Scientist: The target is an ADF-H domain-containing protein from Bacillariophycidae, and the site is one helix with its nearby loops.

The target sequence is: MSNVPIIAGTLQTDPRSGGQTKKSGVNPLPDISETWEKIRDNNNNEVDWLIAGYIGGSKTDIGVIKKGTGGLEAAAKELPDGEPIFGGCRLNKKGRFVKFYYCSENTSGMKKGRAAMHKNGVLNVMEGCDGEVKILPDMTEDDIEKIY

The starting minibinder, two helices joined by a loop, is: DPNETEAERRRRLRRELIRQKREFKEQMREILRRLRGGADGATREDRAELERNYRAELRNMRERIEALQ

A model of the two together, with the target as the first chain:
């Protein structure tokens, strides 16, 4: 559990760095930002995490594939094997927002490379995060407490 | 830091982008090394496409870093 990173960085008050998400050839679909707006609303009790991934066999279109409640531990239980995913979560106990990226070891090198190249473009859609965290399928409450 | 000057903000953002570029290069170098070694049965065309996109993203990162000087 010691490998769960705490990403120190600029607080959410910074303007975006100005990069264009589409310059890497990735196309994050509108459902990601629409769902993220709901997650950002601390009064919303219907969703606090999302998982996005490649849809319809596309190499470039990224959309929401799963969403729900129960925080980062619940999201971790939904991580797929063999497919890269991108996501975000509200940490209700901490009043913070995090984003994450996950590829299982069974993910092909081509999928890993494509996803690595697309990562920043997709994760930048989830604005206002306090940082990026490492998410793992066997993540525990103790691991989550160490994040913040 | 709400009291951060514009110059301080630009320097901090630039440093973060340089770190992100370094991490991206390290990750992609390892992925491309394995693919060139025959991992996953990737075709020559697949590898070439990934390499082109990697170079394009590096250029984008360099331009963003330069814009913050």
């Amino acid at each position: 559990m010691s490998n769960v990173p705490i990403i120190a960085g600029t607080l959410q008050t910074d303007p975006r760095s100005g990069g264009q998400t589409k310059k890497s050839g990735v196309n994050p679909l509108p459902d990601i930002s629409e769902t993220w707006e709901k997650i950002r609303d601390n009064n919303n009790n219907e969703v606090d995490w999302l998982i996005a991934g490649y849809i319809g066999g596309s190499k470039t279109d990224i959309g929401v594939i799963k969403k729900g409640t129960g925080g980062l531990e619940a999201a971790a239980k939904e991580l797929p094997d063999g497919e890269p995913i991108f996501g975000g979560c509200r940490l209700n106990k901490k009043g913070r927002f995090v984003k994450f990226y996950y590829c299982s070891e069974n993910t092909s090198g081509m999928k890993k490379g494509r996803a690595a190249m697309h990562k920043n473009g997709v994760l930048n859609v989830m604005e206002g995060c306090d940082g990026e965290v490492k998410i793992l399928p066997d993540m525990t409450e103790d691991d989550i407490e160490k994040i913040y | 830091d709400p009291n951060e000057t514009e110059a301080e903000r630009r320097r901090r953002l630039r440093r973060e982008l340089i770190r992100q570029k370094r991490e991206f290069k390290e990750q992609m170098r390892e992925i491309l090394r394995r693919l060139r070694g025959g991992a996953d049965g990737a075709t020559r065309e697949d590898r070439a496409e990934l390499e082109r996109n990697y170079r394009a993203e590096l250029r984008n990162m360099r331009e963003r870093i330069e814009a913050l000087q």

How are its variants compared?

Colleague: Each complex is a computed model, so structures and outcomes alike are predicted, not measured. Every candidate is compared with the template, the best design so far, and replaces it only by coming out ahead.

Scientist: Binder I31, in the first helix, rests against target K112 and G113. What does I31Q do?

Colleague: It comes out far behind in the prediction, with no reliable placement on the target. A polar amide probably suits this close, nonpolar contact poorly.

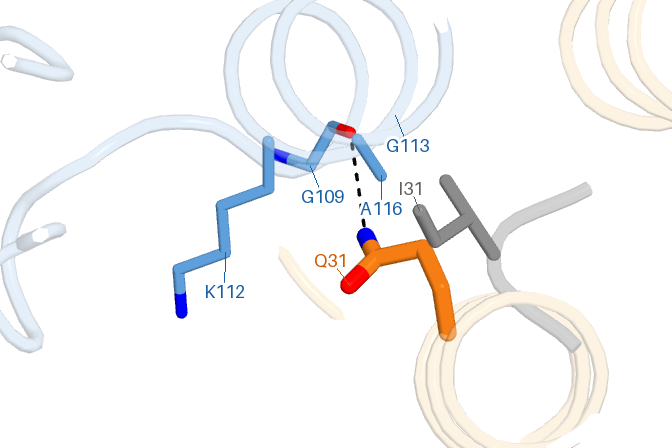
I31Q beside target G109, K112, G113 and A116, with the old side chain gray, the new one orange and target residues blue. Each close-up shows one of several predicted models, with close polar atoms joined by dashes; only those that persist from model to model count as bonds in the text.

Scientist: In the binder's second helix, R47 has no lasting contact and N53 touches target M117. What about R47I with N53E?

Colleague: The pair comes out ahead and becomes the template. The binder shifts, and E53 keeps the M117 contact while forming a salt bridge with target R114. I47 still has no steady partner, so the charge pairing is the likelier cause, though neither mutation is isolated.

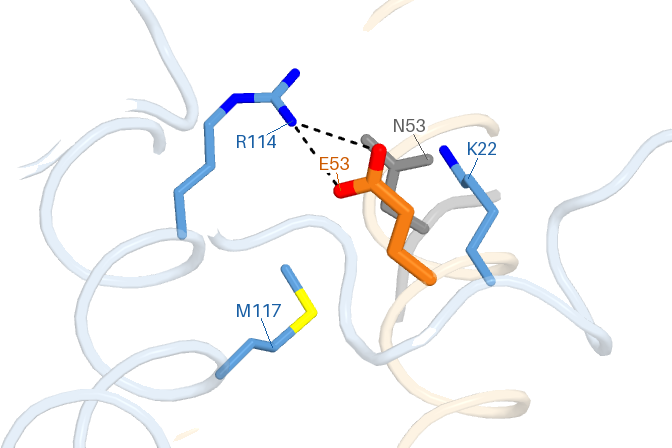
N53E with target K22, R114 and M117.

Scientist: D40, in the binder's loop, lies against target S108 and hydrogen-bonds to the backbone of G109. How does D40L fare?

Colleague: The prediction puts it far behind, without a dependable pose. Aspartate can accept hydrogen bonds from exposed backbone amides at the start of a helix. Leucine cannot, which may remove an anchor.

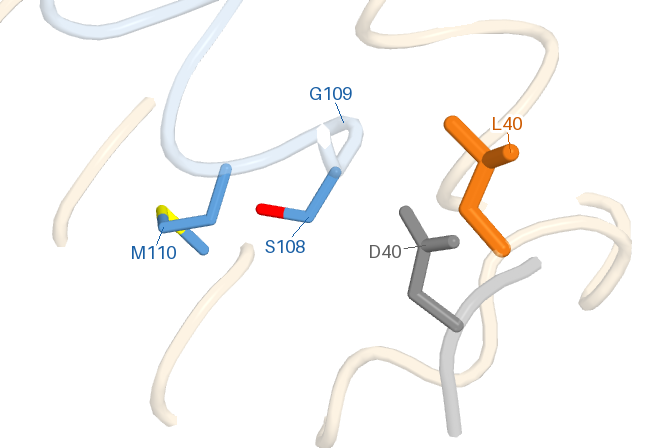
D40L beside target S108, G109 and M110.

Scientist: Y54, in the binder's second helix, only grazes target M117. And Y54M?

Colleague: That comes out behind. The binder moves, and methionine makes the same faint contact, so the contacts don't explain the loss.

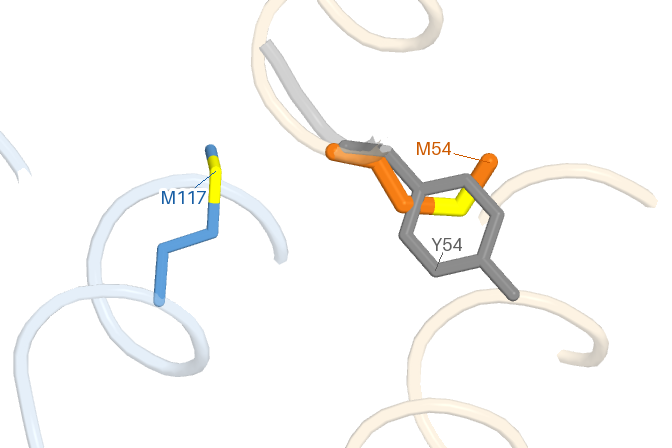
Y54M near target M117, with the old binder laid onto the new pose.

Scientist: What about Q20S, where the binder's first helix meets target N120?

Colleague: It comes out level, so the template stays. The shorter serine hardly reaches N120, suggesting that this contact contributes little.

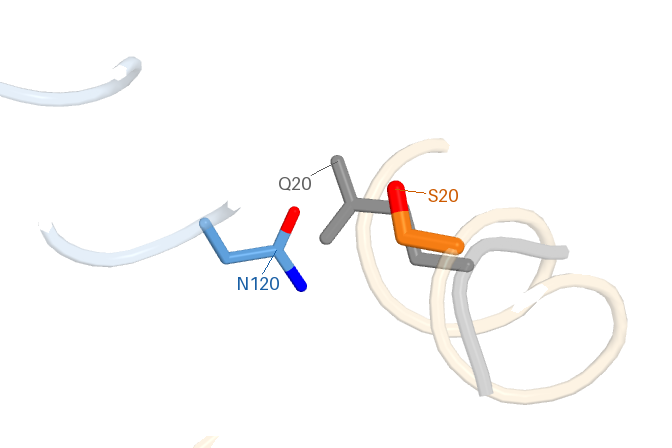
Binder mutation Q20S beside target N120.

Scientist: Binder M28, in the first helix, covers target G113 and M117. Suppose M28Q comes with D40Y, at the loop contact with target S108 and G109?

Colleague: This candidate falls far behind in the prediction, and its placement is uncertain. Glutamine makes a nonpolar contact polar, while tyrosine puts a bulky ring where aspartate meets the backbone. Either could be responsible.

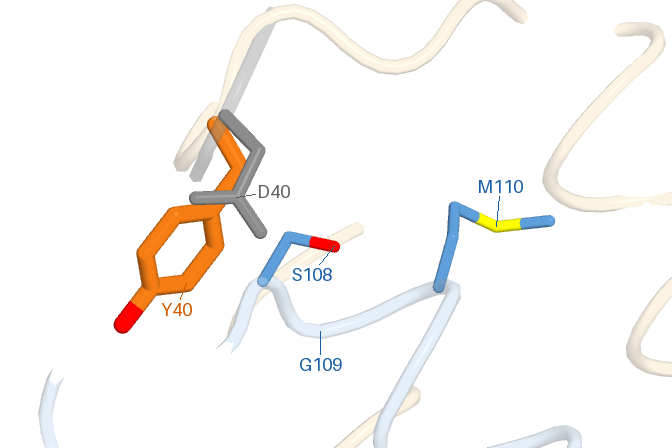
D40Y laid onto the earlier pose, beside target S108, G109 and M110.

Scientist: A56, in the binder's second helix, has no regular partner on the target. Does A56S matter?

Colleague: The prediction is level, and alanine stays. Serine finds no steady contact either, so a small change here seems to go unnoticed.

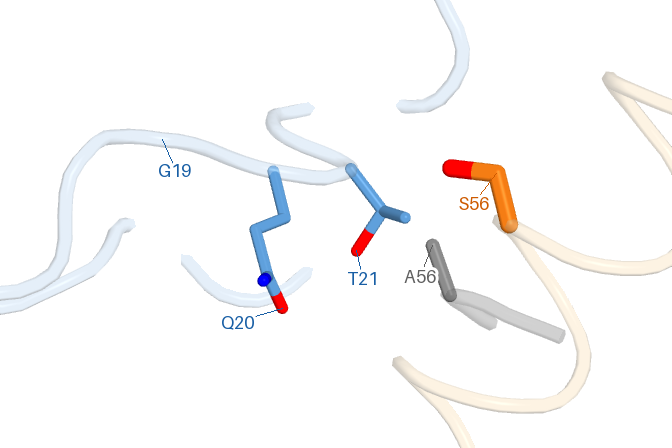
A56S with target G19, Q20 and T21.

Scientist: Take D40A with N60E. Binder D40 meets target S108 and G109, and N60, in the second helix, brushes target S24.

Colleague: Together they come out far behind, with no convincing complex. Alanine's side chain is small but cannot accept the hydrogen bond. That loss is the likely cause, given D40L, though this pair alone cannot clear N60E.

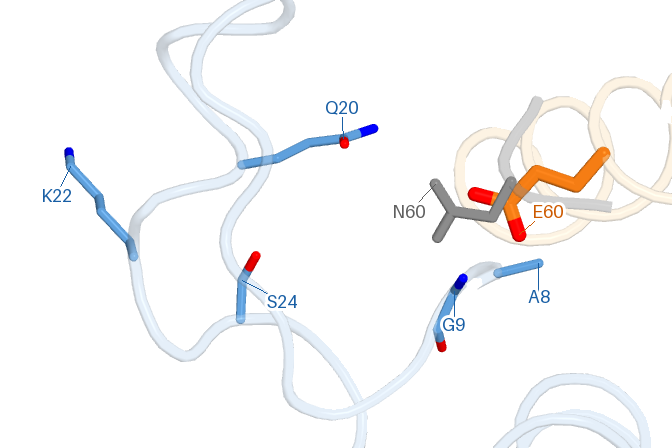
N60E with target A8, G9, Q20, K22 and S24.

Scientist: L50, in the binder's second helix, sits against target M110, G113 and M117. What happens with L50V?

Colleague: It lands far behind in the prediction and has no trustworthy pose. Valine is nonpolar too, but it may be too short to fill this space, and its branching near the backbone is less favorable in a helix.

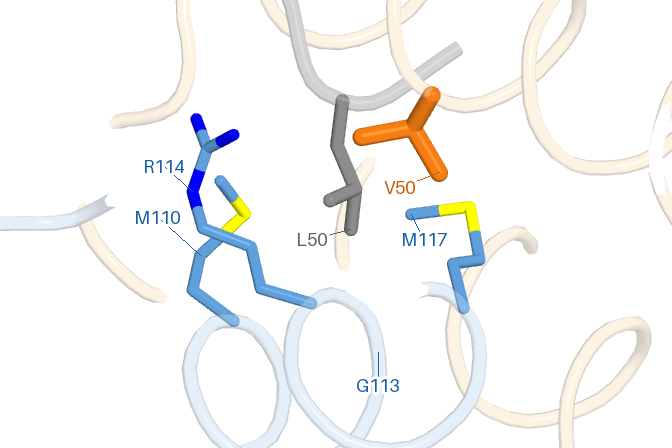
L50V among target M110, G113, R114 and M117.

Scientist: And L50K, replacing the same leucine against those methionines and glycine?

Colleague: Also far behind, again without a settled placement. Lysine has the length, but it probably pays for carrying a charge into a nonpolar patch near the target's positive R114.

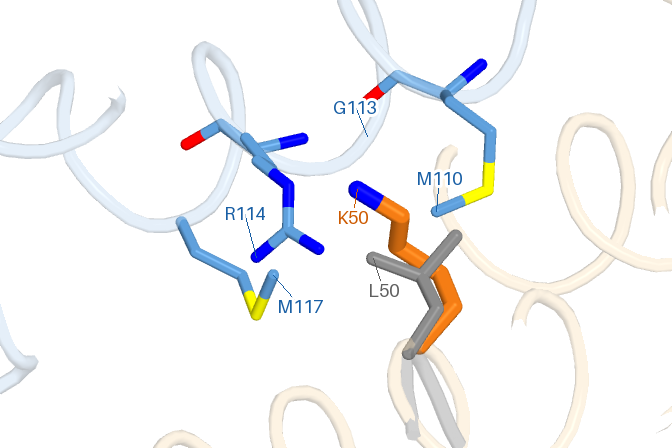
L50K laid onto the earlier pose, with target M110, G113, R114 and M117.

Scientist: In this template, binder I31 touches target G109, K112 and G113. How does I31M compare?

Colleague: It comes out far behind, and no clear pose emerges. Being nonpolar is apparently not enough. The target's glycines leave its backbone exposed, and compact isoleucine may fit that surface better than a longer, flexible chain.

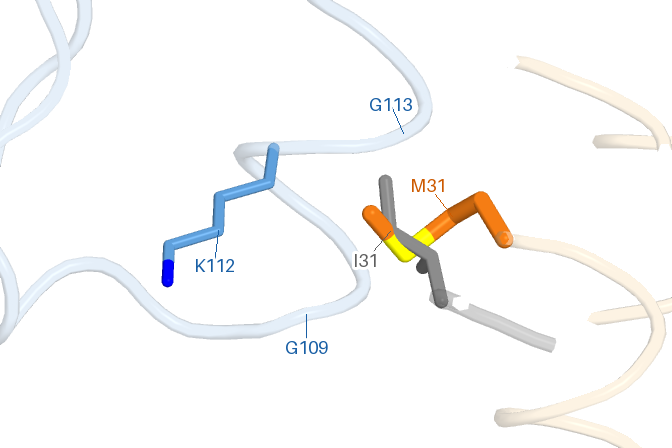
I31M against target G109, K112 and G113.

Scientist: F24, in the binder's first helix, lies on target A116 and M117. What does F24V give?

Colleague: A candidate far ahead in the prediction, and the new template. V24 keeps only the M117 contact, and the binder resettles: its Y54 and E57 now press against M117, while L50 leaves that residue. Removing the large ring may let the helices seat more favorably around the methionine.

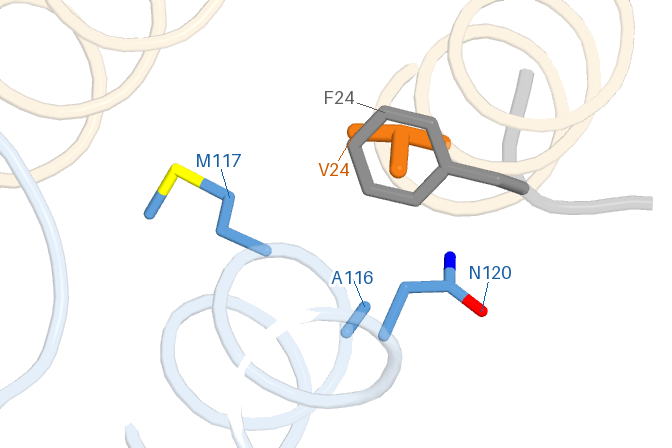
F24V with target A116, M117 and N120.

Scientist: Binder L50 now touches target M110 and G113, while R64, further along the second helix, has no stable contact. What about L50V with R64M?

Colleague: They come out far behind, with no reliable arrangement. This echoes L50V alone, so the shortened side chain is the likely culprit, and the effect of R64M remains unknown.

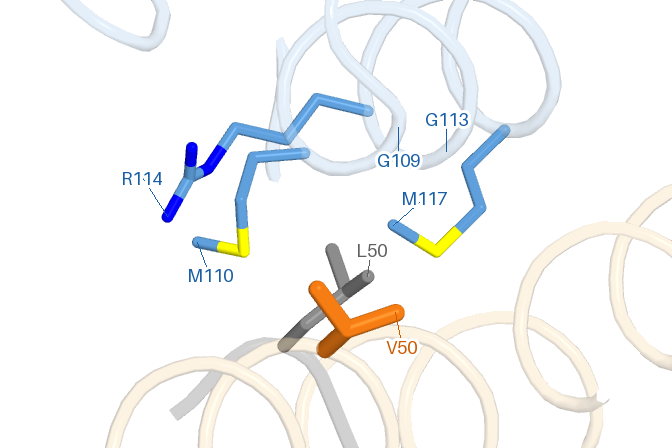
L50V with target G109, M110, G113, R114 and M117.

Scientist: Binder E53 pairs with target R114 and touches M117. How does E53D do?

Colleague: It comes out even, and E53 stays. Aspartate keeps both interactions. Elsewhere, binder L50 regains target M117, Y54 loses it, and binder E49 loses a salt bridge to R114. At position 53, the negative charge seems to matter more than the length.

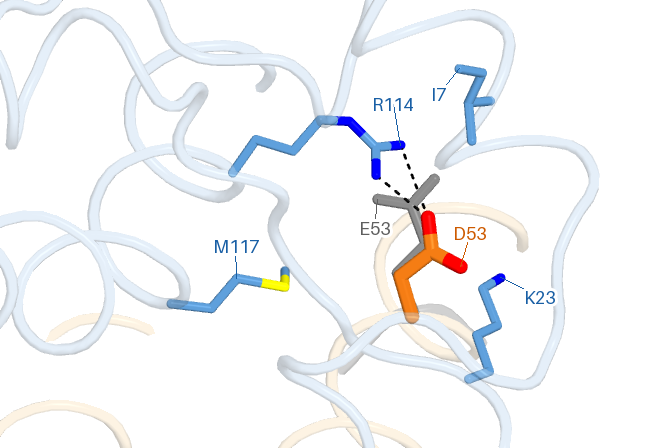
E53D with target I7, K23, R114 and M117.

Scientist: And M28F, where the binder's methionine lies across target G113 and M117?

Colleague: That one is behind in the prediction. The ring touches the same residues, but the pose changes, with binder L50 gaining M117 and E49 losing its bridge to target R114. Similar changes accompany E53D without cost, so the rigid ring's fit may be the real problem.

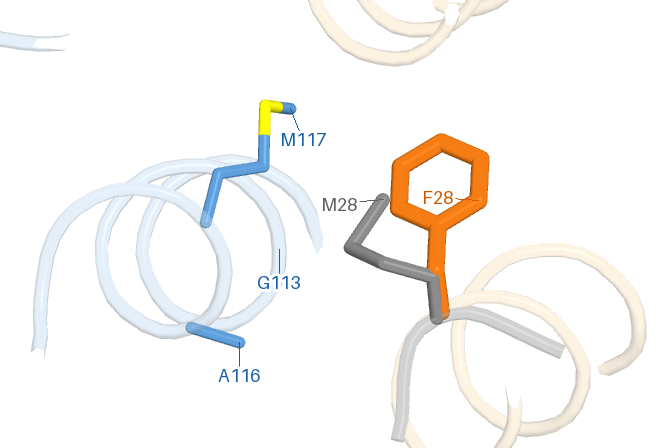
M28F against target G113, A116 and M117.

Scientist: E57, in the binder's second helix, leans on target M117. What comes of E57Y?

Colleague: It comes out ahead and is carried into the template. Tyrosine keeps that contact as the binder shifts, although binder E49 parts from target R114. An aromatic ring is plausibly a better neighbor for methionine than a charged carboxylate is.

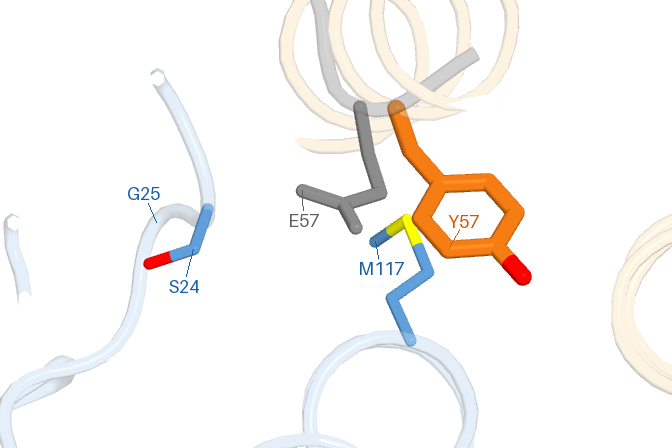
E57Y with target S24, G25 and M117.

Scientist: Now binder L50 contacts target M110, and binder N60 contacts target K23. What about L50M with N60E?

Colleague: They come out level, so neither is kept. In an adjusted pose, M50 reaches target M110 and G113, while E60 touches target K23 and S24 and hydrogen-bonds to the S24 backbone. Binder E49 regains target R114, but binder L35 loses M110. Methionine may supply the nonpolar reach that valine lacks, though the mutations could be offsetting each other.

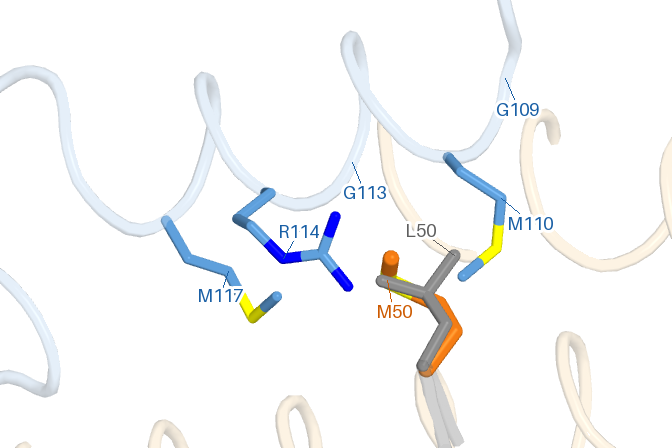
L50M among target G109, M110, G113, R114 and M117.

Scientist: Binder I31 sits on target G109 and K112, and binder E53 bridges to R114. How do I31K and E53Q fare together?

Colleague: Far behind in the prediction. The binder moves, with K31 touching target G109, K112 and G113, and Q53 hydrogen-bonding to R114. Binder L50 gains R114, while L35 loses target G109 and binder D46 loses target M110. Placing a positive charge by K112 and giving up the salt bridge could both hurt.

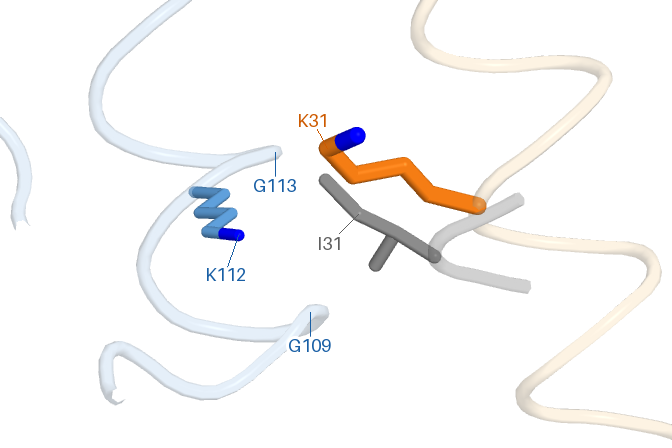
I31K beside target G109, K112 and G113.

Scientist: Neither K21 in the binder's first helix nor L68 in its second holds a target contact. What do K21A and L68N do?

Colleague: They finish even with the template and are not kept. The pose moves and binder L35 leaves target M110, but neither new residue engages the target, which probably explains the indifference.

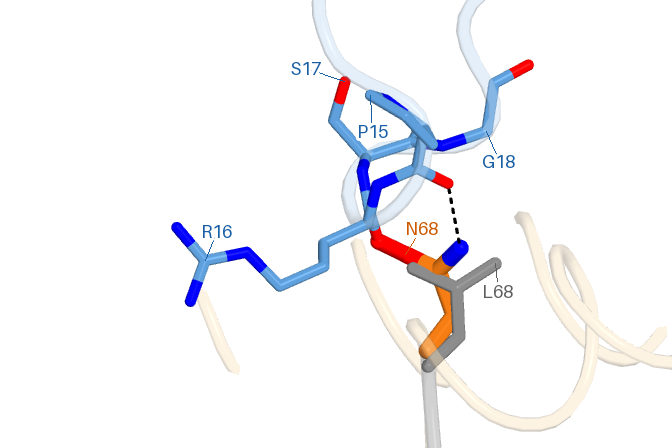
L68N with target P15, R16, S17 and G18, the old binder laid onto the new pose.

Scientist: Which design is best overall?

Colleague: The one carrying F24V, R47I, N53E and E57Y. It comes out far ahead of the start in the prediction, with a confidently modelled interface.

Its sequence is: DPNETEAERRRRLRRELIRQKREVKEQMREILRRLRGGADGATREDIAELEREYRAYLRNMRERIEALQ

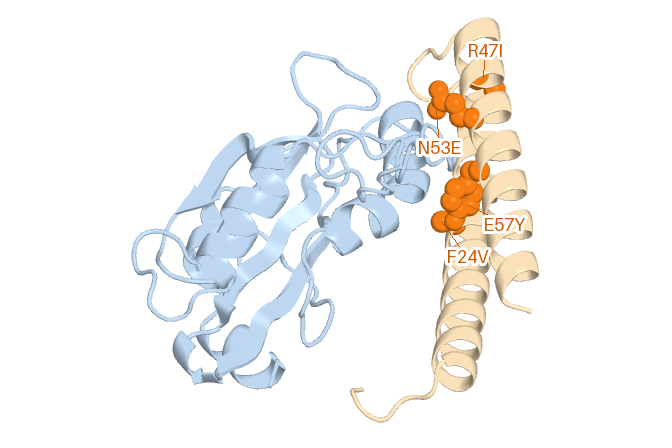
The final complex, with the target pale blue, the binder pale orange and side chains that differ from the start as orange spheres.

Scientist: So what does this target want from a binder?

Colleague: The predictions favor closely fitted nonpolar side chains along the target's helix. That means isoleucine at binder position 31 against target G109 and K112, methionine at 28 over target G113 and M117, and leucine, or perhaps methionine, at 50 against target M110. Around M117, they favor a small valine at binder position 24 and tyrosines at 54 and 57.

They also favor aspartate at binder position 40 for the target's G109 backbone, and either acidic residue at 53 for target R114. Binder L35 and D46 touch target M110 and binder E49 pairs with target K59, but no candidate varies them. Binder positions 20, 21, 56 and 68 appear tolerant.

The predictions argue against replacing the loop aspartate, putting long or polar side chains at 31, shortening or charging 50, placing phenylalanine at 24 or 28, and trading the ring at 54 for methionine.